Sequence changes in a minibinder against the tRNA-binding domain of methionine–tRNA ligase

Target, the tRNA-binding domain of Enterococcus faecalis methionine–tRNA ligase: DFDKVELKVAEVIDCKKVKGADKLLQFRLDAGDENHRQILSGIAEFYPDPAALIGKKVVIVANLKPRKMRGQISQGMILSAESPEGKLQIVEAPKEMPNGAGIA

Starting binder, 66 residues: GEEEEEEENEEFFAAMESLAAQISVREFLSLMRRPGELKKLLRREVRKQGGLSERAFNRIFDENLQ

The two are predicted to dock like this:
Amino acid sequence: DFDKVELKVAEVIDCKKVKGADKLLQFRLDAGDENHRQILSGIAEFYPDPAALIGKKVVIVANLKPRKMRGQISQGMILSAESPEGKLQIVEAPKEMPNGAGIA
Amino acid sequence: GEEEEEEENEEFFAAMESLAAQISVREFLSLMRRPGELKKLLRREVRKQGGLSERAFNRIFDENLQ
């Protein structure tokens, strides 16, 4: 069973489009773990310059079961918010929050 | 095959991202602890986005969120 969702602050270390998948971005993230993690997210249409996300602090669902997409493993989900106009934006944490900080 | 399953994962989790983006964090956390309610709302979102087959939706939900 999935008893508790873990939300964490993570720093975007790298972000690029997935080859052959128009809608996917590949995130490499520092979520405070020993190793960086990878998350794939279907938000490419909202971020045509994914490199601009590098260095931002984002919020992830950290305890999803790993799954494969387009030959890559995704280990979580990036949280976004939808504006009243229907525009999607990634939820960001302040830059001074440490990587791996929990969100309650 | 494997490529079809990966595309199905992509579609499923895109719908989940979209659902999560439309509600508060508190509401999302609550739904994640109530899989019956989450499944109902997520199925509606999948259908809006062009629809994963019901069989694939159920399989992926049960494997990942049940």
């Amino acid at each position: 069973d999935f008893d508790k969702v873990e939300l964490k602050v993570a720093e975007v270390i790298d972000c690029k489009k997935v080859k052959g998948a128009d809608k996917l971005l590949q995130f490499r993230l520092d979520a405070g773990d020993e190793n960086h993690r990878q998350i794939l997210s279907g938000i490419a249409e909202f971020y045509p310059d994914p490199a601009a996300l590098i260095g931002k602090k984002v919020v992830i669902v950290a305890n999803l079961k790993p799954r494969k997409m387009r030959g890559q493993i995704s280990q979580g989900m990036i949280l976004s918010a939808e504006s009243p106009e229907g525009k999607l934006q990634i939820v960001e944490a302040p830059k001074e929050m440490p990587n791996g900080a929990g969100i309650a | 095959g494997e490529e079809e399953e990966e595309e199905e994962n992509e579609e499923f989790f895109a719908a989940m991202e979209s659902l999560a983006a439309q509600i508060s964090v508190r509401e999302f956390l609550s739904l994640m602890r109530r899989p019956g309610e989450l499944k109902k709302l997520l199925r509606r979102e999948v259908r809006k986005q062009g629809g994963l087959s019901e069989r694939a939706f159920n399989r992926i939900f049960d494997e990942n969120l049940q």

In the starting complex, binder helix 1 runs from the target's basic Arg67, Lys68 and Arg70, past Met69 and Met77, to Ser41, Gly42 and Ser80. Helix 2 covers the target's hydrophobic Phe2, Val5, Leu7 and Val61, and helix 4 reaches target Lys65. All structures and binding outcomes here are computed, and none is measured. Each design is compared with the parent sequence, meaning the best design up to that point, and all changes are in the binder.

(1) The A14L variant is predicted to bind the target more strongly than the parent sequence. Ala14, in helix 1, has no lasting contact, whereas leucine reaches target Leu24 and Gly42. The longer nonpolar side chain probably covers surface that alanine leaves exposed, although a few packing contacts elsewhere are lost. A14L is carried forward.

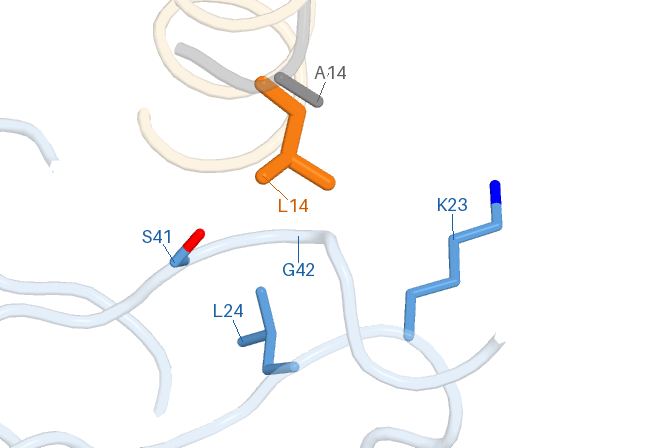
A14L near target Lys23, Leu24, Ser41 and Gly42, with the old side chain in gray, the new one in orange and target residues in blue. In every panel, a dashed line is a polar contact in that particular model; the text follows the consensus of the predictions, so the two can differ.

(2) The F28A variant is a weaker predicted binder than the parent sequence. The Phe28 ring, in helix 2, rests against target Met77, and alanine falls short of it. Binder Met32 also loses target Val5. Binder Phe13 gains contact with target Met69 and Met77, but this apparently does not replace the ring. Phe28 stays.

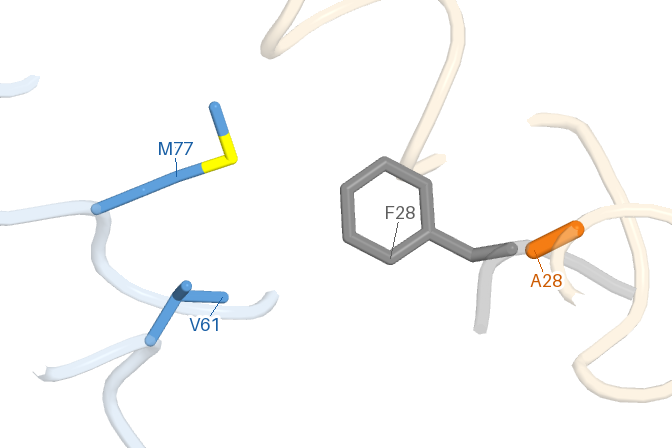
F28A beside target Val61 and Met77.

(3) Combining F28I with R33G is strongly detrimental to predicted binding. Like alanine, isoleucine at position 28 loses target Met77, which suggests that the site needs the reach or shape of the ring as well as hydrophobicity. Arg33 only grazes target Phe2 and Asp3, but glycine removes even that contact and may destabilize helix 2. The two effects cannot be separated, and both changes are dropped.

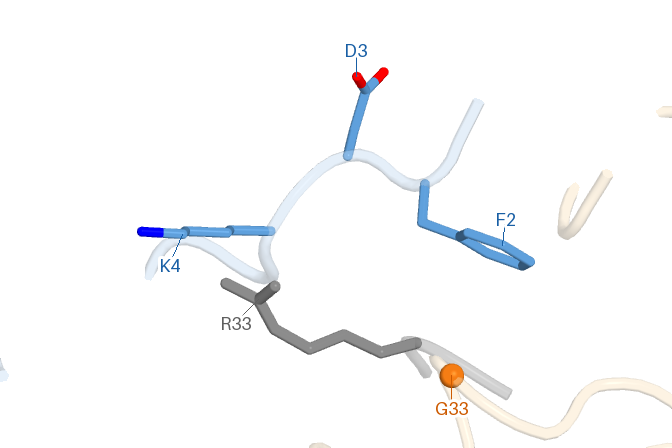
R33G near target Phe2, Asp3 and Lys4.

(4) The effect of N9D with E63R on computed binding is strongly negative. Asn9, in helix 1, forms a hydrogen bond to the backbone of target Lys68, while aspartate only brushes that residue, perhaps because it lacks the amide's donor group. Arg63, in helix 4, keeps the backbone hydrogen bond to target Lys65 but brings positive charge to a basic surface. Either change could be responsible, and neither is kept.

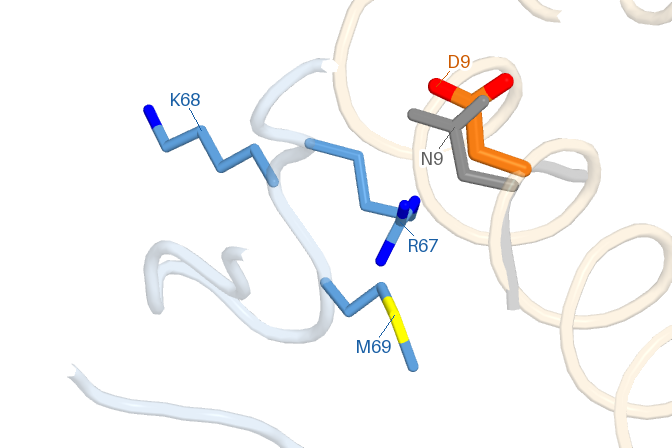
N9D beside target Arg67, Lys68 and Met69.

(5) The E17A/L65Y variant, set against the parent sequence, is predicted to be a much weaker binder. Glu17, in helix 1, forms hydrogen bonds to target Ser41 and the Gly42 backbone. Alanine loses both and retains only the packing against target Met77. Tyr65, in helix 4, makes fuller contact with target Phe2 than leucine does. The missing hydrogen bonds are the likelier cause, though the changes are not tested separately. The parent sequence stands.

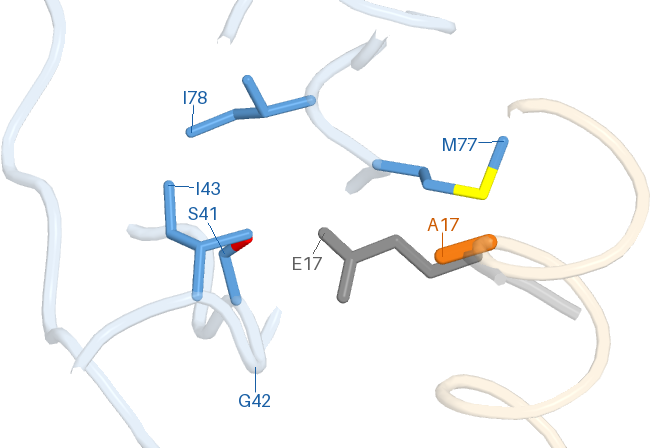
E17A with target Ser41, Gly42, Ile43, Met77 and Ile78.

(6) With E10H and L14F, both in helix 1, the binder is expected to bind far less strongly than the parent sequence. His10 still touches target Leu24 but gives up the glutamate's salt bridge to target Arg70 and its contact with Met69. Phe14 keeps target Gly42 and loses Leu24, so the ring may fit less well than leucine. Binder Glu7 now pairs with target Arg70, seemingly without making up the deficit. Both changes are discarded.

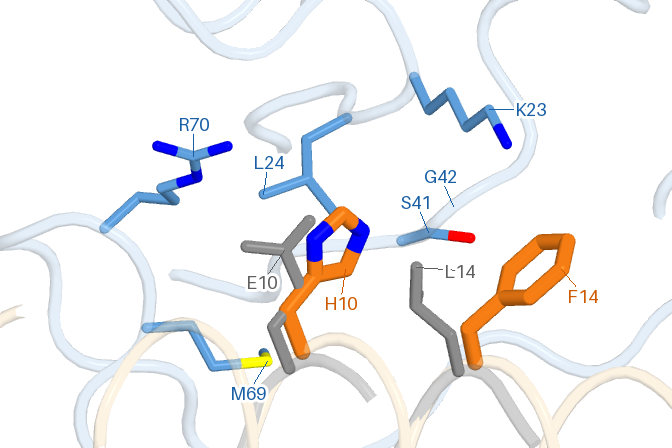
E10H and L14F near target Leu24, Gly42, Met69 and Arg70.

(7) The V25P/I60L/N64E variant is a stronger predicted binder than the parent sequence. Asn64, in helix 4, only skims target Phe2 and Lys65. Glutamate lies against target Phe2, Leu64 and Lys65, forms a salt bridge with Arg67, and makes hydrogen bonds to the Asp1 and Lys65 backbones. Binder Leu60 gains a backbone hydrogen bond to target Arg67, which isoleucine lacks. Pro25, in helix 2, touches the target lightly, as valine does. An acid beside basic residues is a plausible source of the gain, but no change is isolated. All three are carried forward.

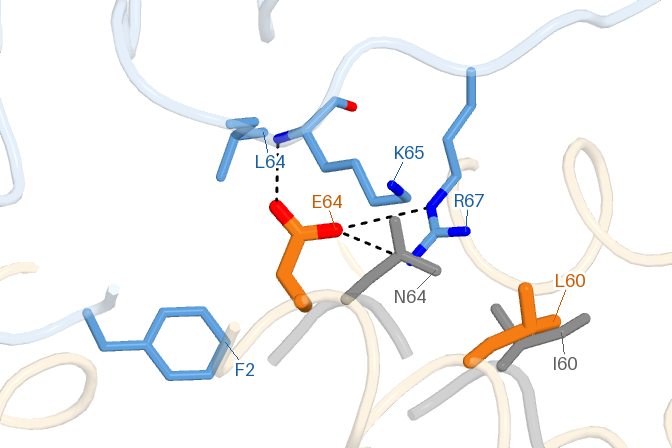
N64E and I60L beside target Phe2, Leu64, Lys65 and Arg67.

(8) For predicted binding to the target, L60Y is highly detrimental. Tyrosine preserves the backbone hydrogen bond to target Arg67, and binder Asn9 and Phe12 make new interactions with that arginine, while binder Glu64 no longer lies against target Lys65. These shifts do not explain so large a loss, though the bulky ring may disturb the seating of helix 4. Leu60 stays.

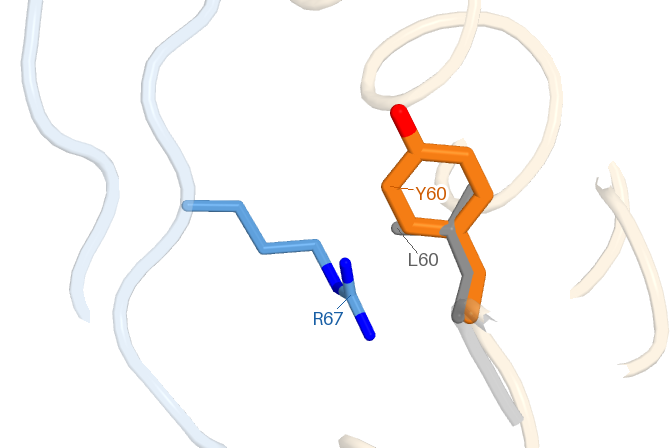
L60Y next to target Arg67.

(9) The effect of Q49R on predicted binding is essentially neutral. Neither glutamine nor arginine at this helix 3 position maintains contact with the target, so the added charge presumably has little to act on. Binder Glu64 loses its contact with target Leu64 at no evident cost. The parent sequence is retained.

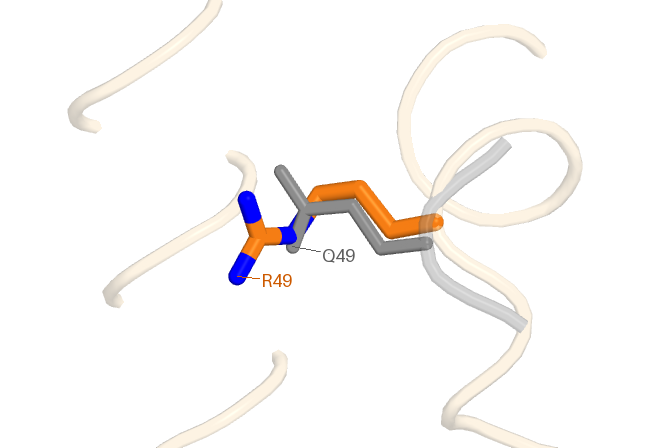
Q49R, with no target residue close enough to be drawn.

(10) The E17M/A21S variant, compared with the parent sequence, is modelled as a far weaker binder. Met17 lies against target Gly42 and Ile43 but loses the hydrogen bonds to Ser41 and Gly42, along with the Met77 contact. Ser21, further along helix 1, reproduces alanine's packing against target Ser80 and its backbone hydrogen bond with Glu82. The contacts point to position 17, although a cost from serine cannot be excluded. Neither change is adopted.

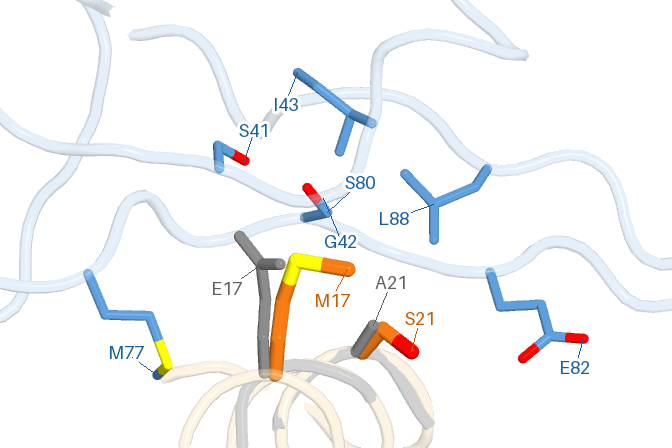
E17M and A21S with target Ser41, Gly42, Ile43, Met77, Ser80 and Glu82.

(11) The E6D/E17L variant is predicted to bind much less strongly than the parent sequence. Its placement on the target is too uncertain for new contacts to be assigned. In the parent sequence, Glu6 of helix 1 forms a salt bridge with target Lys68 and hydrogen bonds to the Arg70 and Gly71 backbones. Aspartate may be too short for these, and leucine cannot supply the side-chain hydrogen bonds of Glu17. Both changes are set aside.

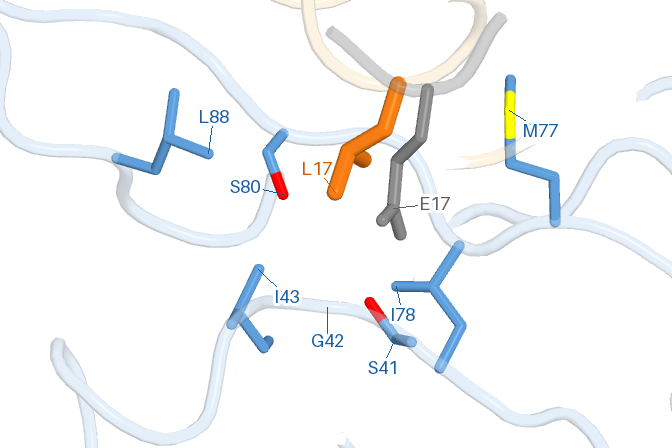
E17L near target Ser41, Gly42, Ile43 and Met77.

(12) The N9E/E64N/L65I variant is a much weaker predicted binder than the parent sequence. Glu9 loses the hydrogen bond to the target Lys68 backbone, as aspartate does in design 4. Restoring Asn64 reduces the glutamate's network to a hydrogen bond with target Arg67, and binder Leu60 loses its own bond to that arginine. Ile65 touches target Phe2 as leucine does. Positions 9 and 64 are therefore the likelier causes, and none of the changes is kept.

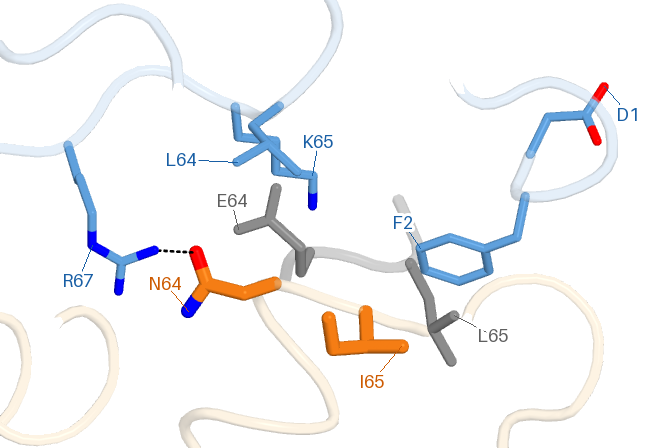
E64N and L65I beside target Asp1, Phe2, Leu64, Lys65 and Arg67.

(13) In terms of computed binding, L65M is about neutral. Leu65, near the binder's C terminus, rests against target Phe2, whereas methionine makes no persistent contact. Since the loss has no clear cost, this contact probably contributes little. Leu65 remains.

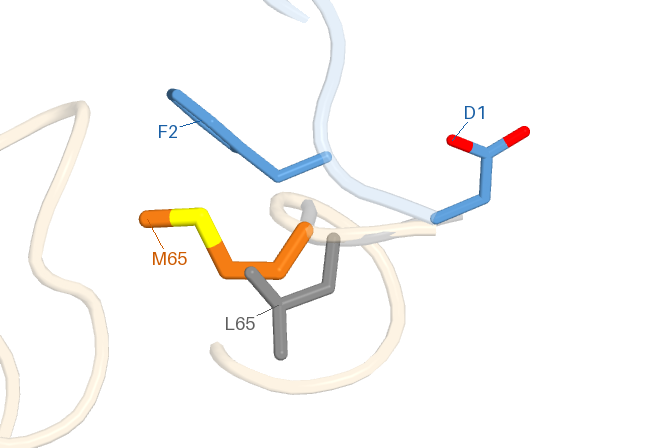
L65M near target Asp1 and Phe2.

(14) The effect of E10Q with L29F on predicted binding is negative. Gln10 keeps target Met69 and gains Leu24, but exchanges the salt bridge to Arg70 for a hydrogen bond, which is probably a poorer match for the charged side chain. In helix 2, Leu29 touches target Val5 and Leu7, while phenylalanine touches only Val5. Either change may contribute, and both are dropped.

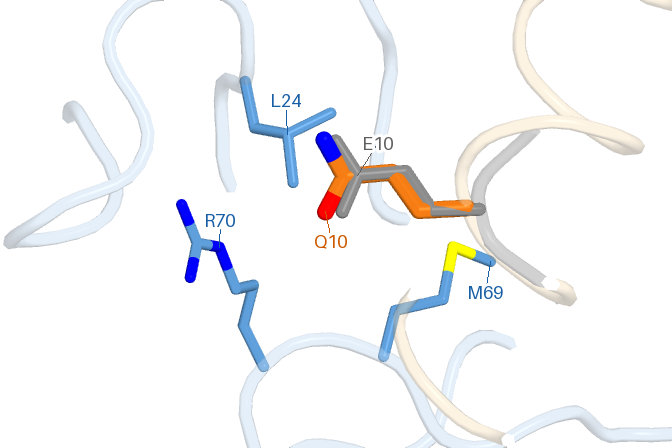
E10Q with target Leu24, Met69 and Arg70.

(15) The L29A/L38F variant, set against the parent sequence, is a stronger predicted binder. Ala29 keeps target Leu7 and gives up Val5, while Phe38, in helix 3, contacts target Phe2 as leucine does. Binder Phe12 gains contact with target Arg67, and binder Met16 with target Leu64. A smaller residue at 29 may let the helices settle closer, or the ring at 38 may suit target Phe2 better, but the contacts do not decide between these. Both changes are carried forward.

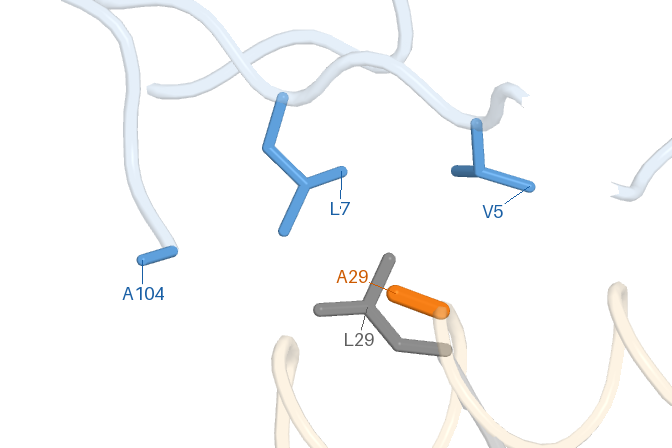
L29A beside target Val5, Leu7 and Ala104.

(16) With E17Q, A29R and E64K, the binder is expected to bind far less strongly than the parent sequence. Gln17 keeps the hydrogen bonds to target Ser41 and Gly42 but no longer lies against Ser41 or Met77. Arg29 adds contacts with target Val5, Ala104 and the Ile103 backbone, yet places a charge on a hydrophobic patch. Lys64 loses the salt bridge to target Arg67 and sets like charges together. That reversal is a plausible cause, but the changes are not separated, and all are discarded.

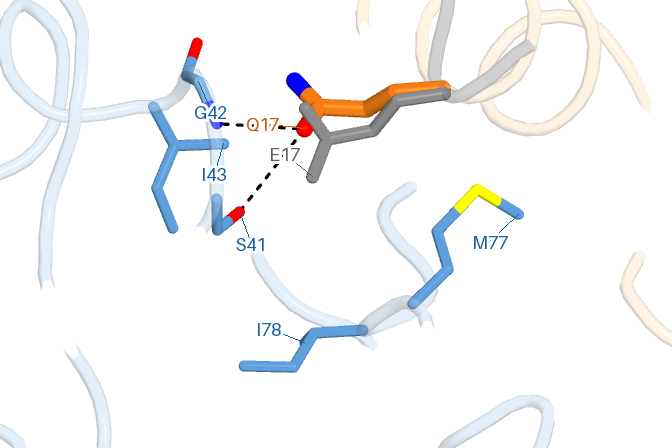
E17Q with target Ser41, Gly42, Ile43, Met77 and Ile78.

The best sequence overall is design 15, which carries A14L, V25P, L29A, L38F, I60L and N64E. It is predicted to bind far more strongly than the starting binder, and its interface is modelled with confidence.

Final binder: GEEEEEEENEEFFLAMESLAAQISPREFASLMRRPGEFKKLLRREVRKQGGLSERAFNRLFDEELQ

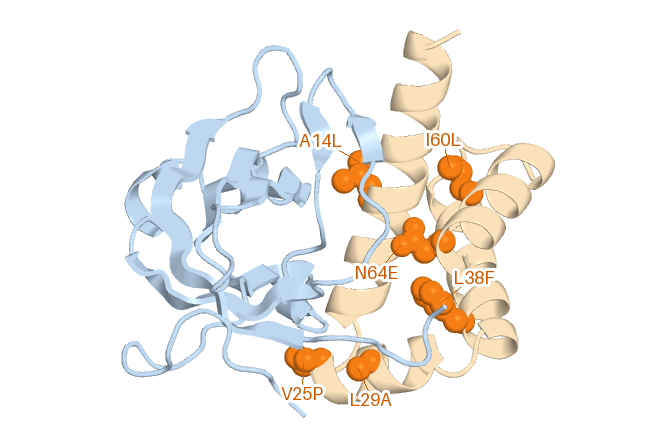
The whole final complex, with the target in pale blue, the binder in pale orange and side chains that differ from the start as orange spheres.

Along the target's basic stretch from Lys65 to Arg70, the predictions favor glutamates at binder positions 6, 10, 63 and 64, with a neutral asparagine at 9 to bond to the target backbone. They also favor Glu17 facing target Ser41 and Gly42. Every design that replaces it fares much worse, even with hydrogen-bonding glutamine. The evidence for all these polar positions comes from combined changes.

On the hydrophobic surface, the predictions favor phenylalanine at binder position 28, which joins binder Phe13 and Met16 around target Met77. Leucine is preferred to alanine at 14, although it has no lasting contact in the final model, and to tyrosine at 60. A small residue at 29, against target Leu7, is favored in combination with Phe38, against target Phe2. Binder positions 49 and 65 tolerate arginine and methionine, respectively.

The predictions argue against removing the ring at 28 or introducing one at 60. Less directly, they disfavor nonpolar residues at 17, acids at 9, bulky residues at 29, shortening Glu6, neutralizing Glu10 or Glu64, and positive charge at 63 or 64.